The surface covered by the starting nanobody was one face of a helix, together with the loop that follows it, on a heavy metal-binding domain-containing protein from Cellvibrionales. All structures and outcomes were computed, with each effect inferred by comparing predicted interfaces, and none was measured.

Target sequence: MPFITDAQFADRTILRTIGVVQGSTVRSKSLPAELSSDHVTLPGAELVTFTADLSEARSQAVDRMKIQAFIQGANAVVSTHFNTSMIDLGATEILVYGTAVIVASPTI

Starting nanobody: QVQLQESGGGLVQAGGSLRLSCVASGRLSDNYSVVWFRQAPGKERKFVAAIKRKRKLIAESVKGRFTISRDNAKNTVHLQMNSLKPEDTAVYYCHSSSKSGLYEYWGKGTQVTVSS

Here is the predicted structure of the unmutated complex.
Amino acid sequence: MPFITDAQFADRTILRTIGVVQGSTVRSKSLPAELSSDHVTLPGAELVTFTADLSEARSQAVDRMKIQAFIQGANAVVSTHFNTSMIDLGATEILVYGTAVIVASPTI
Amino acid sequence: QVQLQESGGGLVQAGGSLRLSCVASGRLSDNYSVVWFRQAPGKERKFVAAIKRKRKLIAESVKGRFTISRDNAKNTVHLQMNSLKPEDTAVYYCHSSSKSGLYEYWGKGTQVTVSS
Repeated sequence: MPFITDAQFADRTILRTIGVVQGSTVRSKSLPAELSSDHVTLPGAELVTFTADLSEARSQAVDRMKIQAFIQGANAVVSTHFNTSMIDLGATEILVYGTAVIVASPTI
Repeated sequence: QVQLQESGGGLVQAGGSLRLSCVASGRLSDNYSVVWFRQAPGKERKFVAAIKRKRKLIAESVKGRFTISRDNAKNTVHLQMNSLKPEDTAVYYCHSSSKSGLYEYWGKGTQVTVSS
């Protein structure tokens, strides 16, 4: 299922707007291995464990949005937005939302 | 009342294949979607694949390895899992819901274990 940040596809016509769809996940903060008590971290170094966890969380949120769109009969999502929020005690919410649509097959 | 039952799980070596089945004991209309989820110990339940009529959706992490199909005559949905990896180890659940979300059904799950 394609999803885009623009409101329109260059090569497809929107036949029907279905509605708003969204997916979210909340991840508790865990101490990365790079910040463990016996670990020395250089200033400005990448926190590889956080990068991996947040990337996985974004993928999960996108999948949840796509499932909602699929169940409602959509074949695409347009006007997609991502939001990352810190909530209580360092927990992080990843939110994605957009407009579920039915698009025509590409003209070829 | 609809009841869902998963089957076909088990122990398999990495690179092997399994075919999961989700059988509905009642009548599901064509408007019901069937979704496979998986849950590894200590992790959240994750999407794997979905089917509604002829439309299919596959999670990016399993695209090209897993396929989903429906046998309407047997009221059964299949998940074909090829090129299995240790990270595919999880309990696999089938789920069905109406478009409105008013009617939802879950299976009890089937264990899949992939050994290295």

Numbering is sequential along each chain, not by an antibody scheme. The target helix presented hydrophobic I67, F70 and I71 beside charged E56, D63, R64 and K66. The binder's CDR2 surrounded F70, its framework F47 lay against D63 and I67, and its E44 and K46 formed salt bridges with R64 and E56, respectively. Each mutant was built on and compared with the baseline, the best design up to that point. Edits always refer to the binder.

## Mutant 1

S33T/I51L/R55Q was computed to be unfavorable. In CDR2, R55 had hydrogen-bonded to the backbone of target F70 and A74 and rested against F70 and G73. Glutamine kept only the F70 packing, while L51 stayed peripheral. Closer contact of T33 in CDR1 with F70 and I71 apparently could not offset the lost bonds.

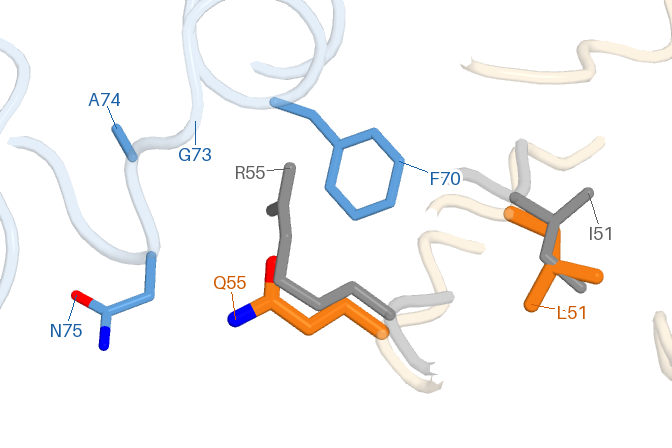
R55Q and I51L are shown near target F70, G73, A74 and N75, with old side chains gray, new ones orange and target residues blue. Dashes in these pictures mark polar contacts in a single prediction; some don't hold up in repeat predictions, and the text doesn't count them.

## Mutant 2

The CDR2 edits I51F/R55D/A59E were computed to be strongly unfavorable, and the binder could not be placed reliably. I51 had only grazed target F70, and A59 had no steady contact. Aspartate cannot donate arginine's hydrogen bonds to backbone carbonyls, a plausible but unisolated cause.

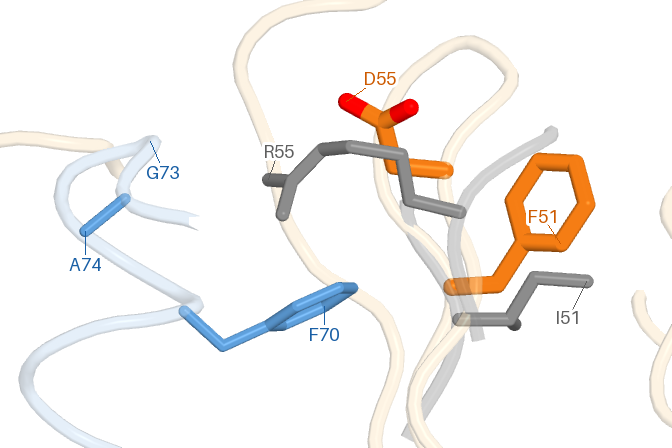
R55D and I51F are shown with target F70, G73 and A74.

## Mutant 3

For L57W/A59T/S97A, the computed effect was unfavorable and the binding mode uncertain. L57 in CDR2 had lain against target K66 and F70, where tryptophan may have been too bulky. The other two positions had made little or no contact.

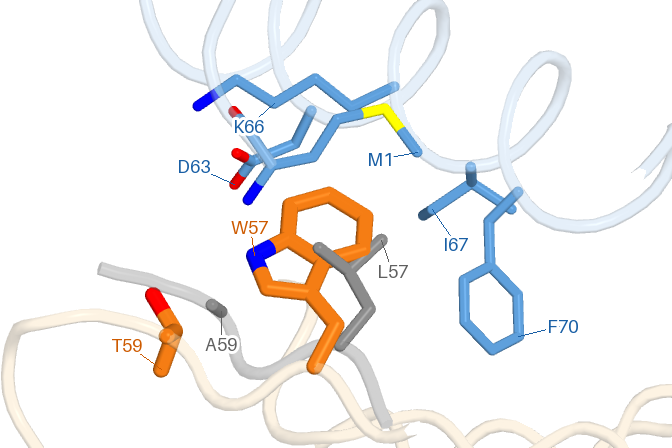
L57W and A59T are shown with target M1, D63, K66, I67 and F70.

## Mutant 4

S33I/K56G was predicted to be unfavorable. I33 pressed more closely on target I71, binder L57 reached I67, and binder E60 paired with K66. However, binder K52 lost its hydrogen bond to the I71 backbone, R55 left G73, and K99 left Q72. The larger side chain or the more flexible glycine may have shifted the loops.

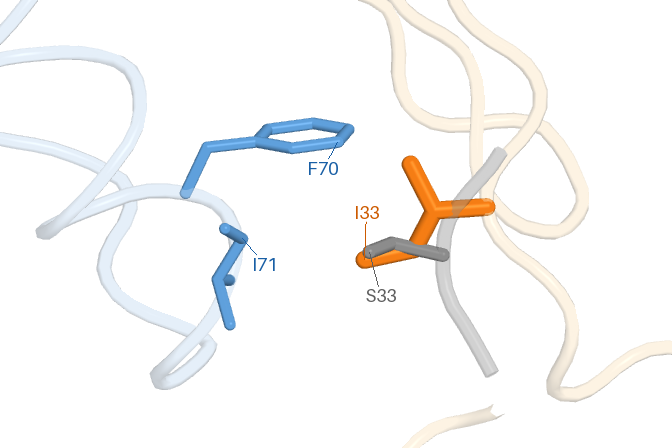
S33I is shown beside target F70 and I71.

## Mutant 5

R55T/K56F also proved unfavorable in the computation. The short threonine lost the backbone hydrogen bonds and only brushed target F70. Phenylalanine at 56 remained as marginal as lysine, so its ring apparently offered little compensation.

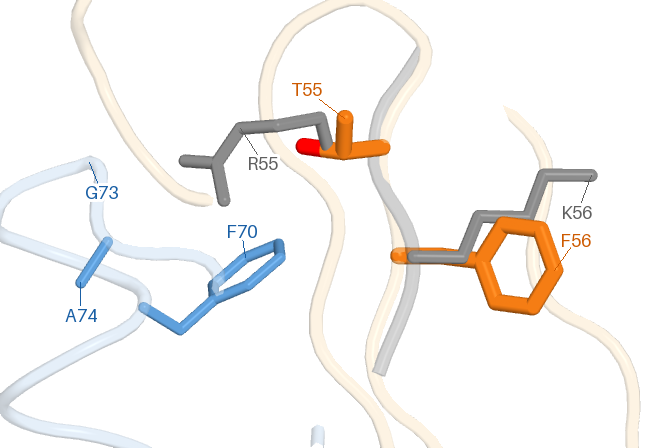
R55T and K56F are shown with target F70, G73 and A74.

## Mutant 6

I51V/R55V was computed to be highly unfavorable, with no dependable placement on the target. Valine has neither arginine's reach nor its hydrogen-bond donors, which probably mattered more than shortening the peripheral I51.

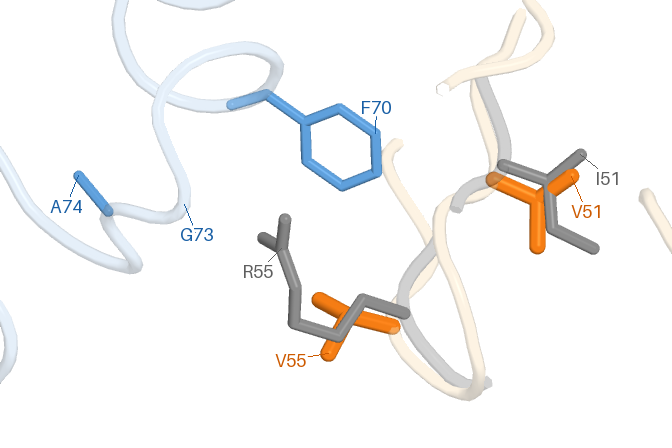
R55V and I51V are shown with target F70, G73 and A74.

## Mutant 7

With R55S/K56S, the computed result was unfavorable. S55 still contacted target F70 but made neither backbone hydrogen bond, S56 stayed marginal, and binder L57 gained I67. Touching the F70 ring from position 55 thus seemed insufficient.

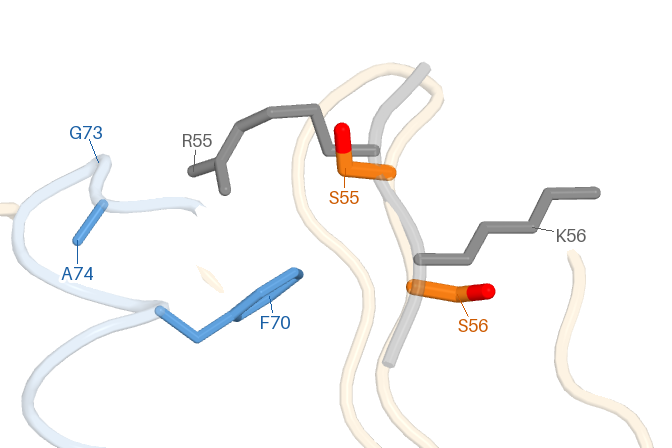
R55S and K56S are shown with target F70, G73 and A74.

## Mutant 8

K52H/A59V was computed to be neutral, and the baseline was kept. Histidine in CDR2 preserved the contact with target F70 but not the hydrogen bond to the I71 backbone, suggesting that this bond was dispensable. V59 grazed D63, while binder F47 lost contact with it.

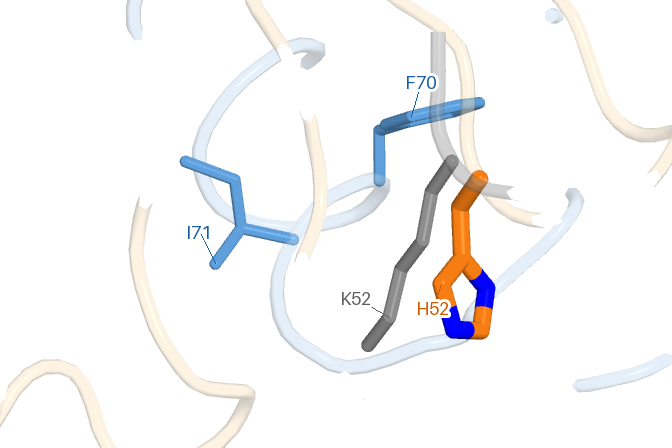
K52H is shown beside target F70 and I71.

## Mutant 9

R55E/S97H had a large unfavorable computed effect and left the binding mode unresolved. Glutamate would bring negative charge to the helix's C-terminal end, where exposed carbonyls generally favor a cation. Histidine, replacing a CDR3 serine that skimmed target I71, may also have contributed.

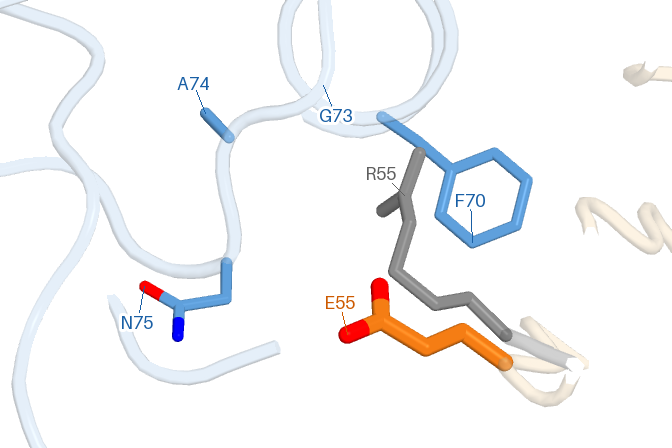
R55E is shown with target F70, G73, A74 and N75.

## Mutant 10

K56T/L57M was computed to be favorable and became the baseline. M57 retained leucine's contacts with target K66 and F70 and added M1 and I67. Its flexible, unbranched side chain probably fitted this largely nonpolar patch better. T56 still only grazed F70, although the two edits were not separated.

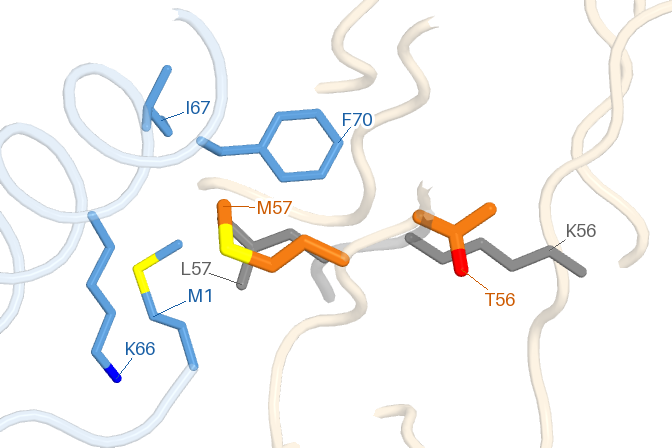
L57M and K56T are shown with target M1, K66, I67 and F70.

## Mutant 11

M57L/K99R was unfavorable by computation. The restored leucine touched target M1, K66 and F70 but lost I67, and R99 in CDR3 lost lysine's contact with Q72. Binder E44 gained salt bridges to R27 and R64, to no net benefit. The result was consistent with a preference for methionine, but did not isolate it.

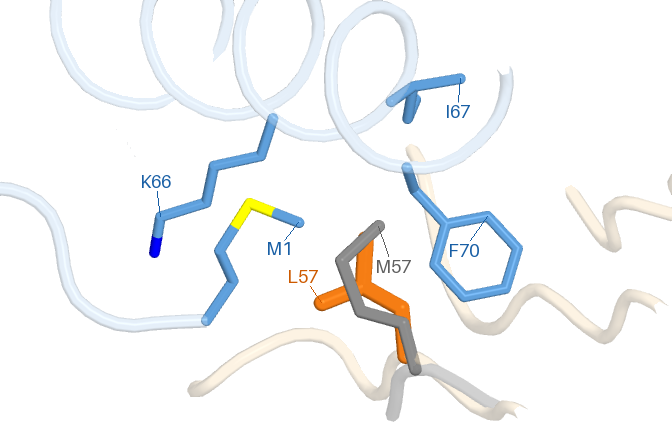
M57L is shown with target M1, K66, I67 and F70.

## Mutant 12

V35E/A50S was computed to be strongly unfavorable, and no reliable complex emerged. V35 in CDR1 had bordered target I67, and A50 in CDR2 had sat against F70. Burying a charge and a hydroxyl beside these hydrophobic residues would probably be costly.

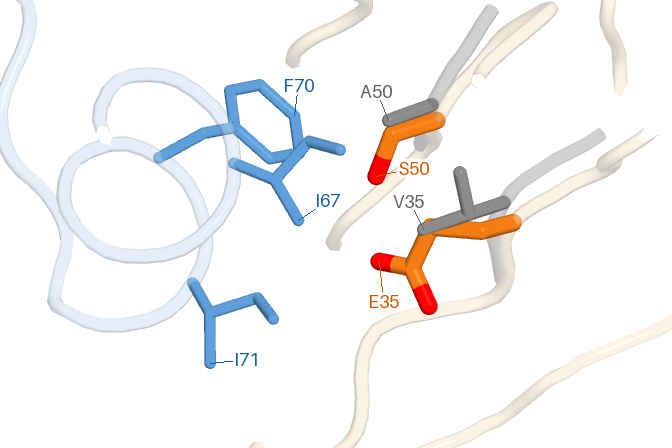
A50S and V35E are shown with target I67, F70 and I71.

## Mutant 13

For S33L/A50Y/M57L, the computed effect was severely unfavorable, again without a trustworthy placement. Small side chains at 33 and 50 had adjoined target F70, so leucine and tyrosine may have crowded it. The methionine contacting M1, K66, I67 and F70 was removed as well.

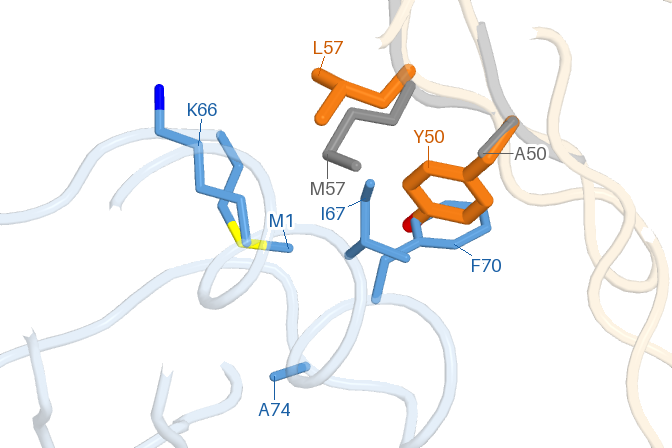
M57L and A50Y are shown with target M1, K66, I67, F70 and A74, with the mutant laid onto the baseline's pose.

## Mutant 14

N31D/K52R/S97V was computed to be favorable, and all three edits entered the baseline. V97 made a closer nonpolar contact with target I71 than serine had. R52 gave up the I71 hydrogen bond but lay against F70 and G73, while binder R55 traded G73 for N75 and S33 closed on F70. Position 31 in CDR1 remained without steady contact. Better coverage of the helix end was a likely explanation, though no single edit could be credited.

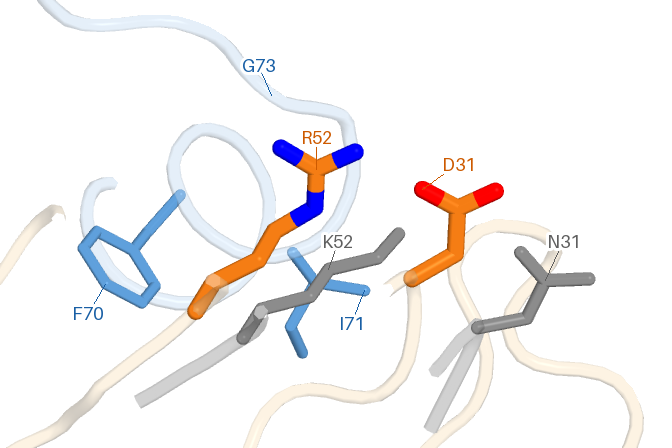
K52R and N31D are shown with target F70, I71 and G73.

## Mutant 15

The CDR3 edits K99S/Y103N made no appreciable computed difference and were not retained. Serine only skimmed target I71 and Q72, and position 103 had no steady contact before or after. Binder R52 gained I71, and R55 left N75 but hydrogen-bonded to the G73 backbone. Close contact with Q72 therefore appeared optional.

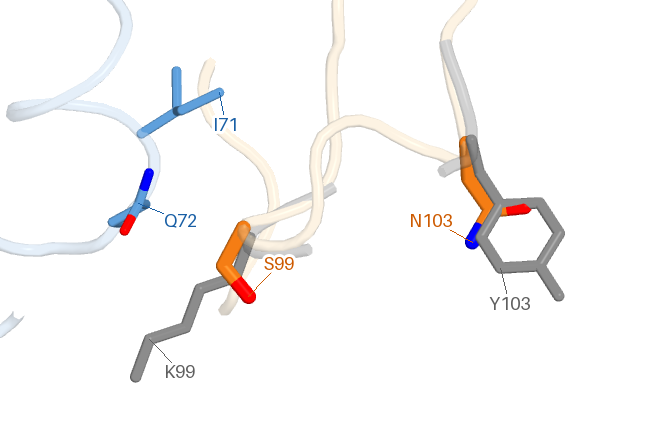
K99S and Y103N are shown with target I71 and Q72.

## Mutant 16

S33G/I51W/R55Q was computed to be unfavorable. Glycine lost most of serine's contact with target F70 and I71, and W51 remained peripheral. Q55 kept F70 but lost N75 and the hydrogen bond to the A74 backbone. These losses seemingly outweighed new contacts of binder V35 with I67 and of R52 with I71, including a backbone hydrogen bond.

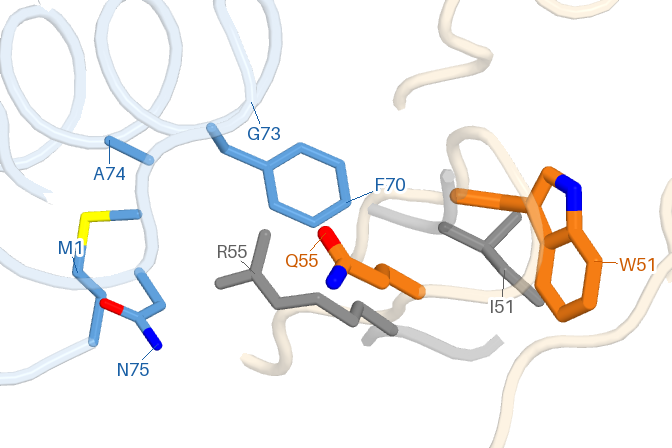
R55Q and I51W are shown with target M1, F70, G73, A74 and N75.

## Mutant 17

R52Y/R55V/K99N gave an unfavorable computed result, and the binder adopted a different pose. Y52 lay along target D63, K66, I67 and F70, V55 moved to D63, R64 and I67, and N99 left Q72 for a backbone-to-backbone hydrogen bond with M1. Removing both arginines may have released CDR2 from the helix end.

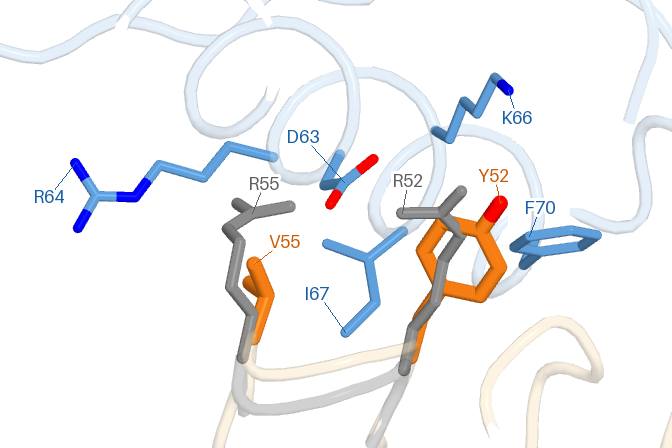
R55V and R52Y are shown with target D63, R64, K66, I67 and F70, with the baseline binder laid onto the mutant's pose.

## Final design and target preferences

The best design was mutant 14, carrying N31D/K52R/K56T/L57M/S97V. It was computed to be far more favorable than the starting nanobody, although its interface was predicted with only moderate confidence.

Final sequence: QVQLQESGGGLVQAGGSLRLSCVASGRLSDDYSVVWFRQAPGKERKFVAAIRRKRTMIAESVKGRFTISRDNAKNTVHLQMNSLKPEDTAVYYCHSVSKSGLYEYWGKGTQVTVSS

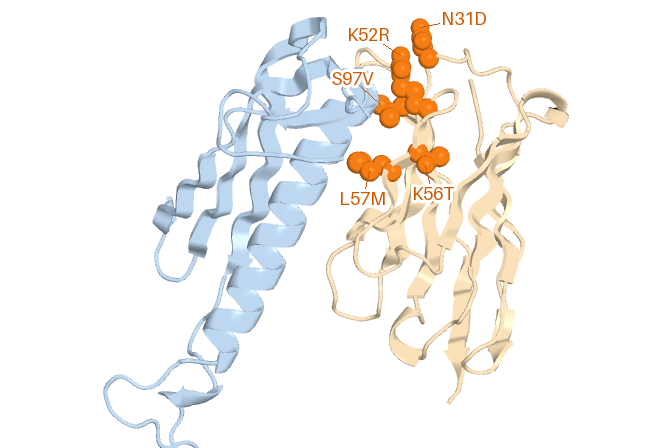
The final complex is shown with the target pale blue, the binder pale orange and side chains that differ from the start as orange spheres.

The predictions favored a binder that enclosed target I67, F70 and I71 and gripped the backbone at the helix end. Around F70, this meant small side chains at binder positions 33 and 50, arginine at 52 (histidine seemed comparable to the original lysine), and a flexible methionine at 57 that also reached M1, K66 and I67. Valine at 97 covered I71, framework F37 and F47 covered I67, and K46 paired with E56.

The most consistent preference was for a long, cationic hydrogen-bond donor at 55. Every mutant lacking that arginine was computed to be unfavorable, although each carried other edits. Position 99 appeared more tolerant. The predictions argued against acidic or short residues at 55, bulky ones at 33, 50 or 57, and added polarity at 35 and 50, where the binder faced the target's hydrophobic patch.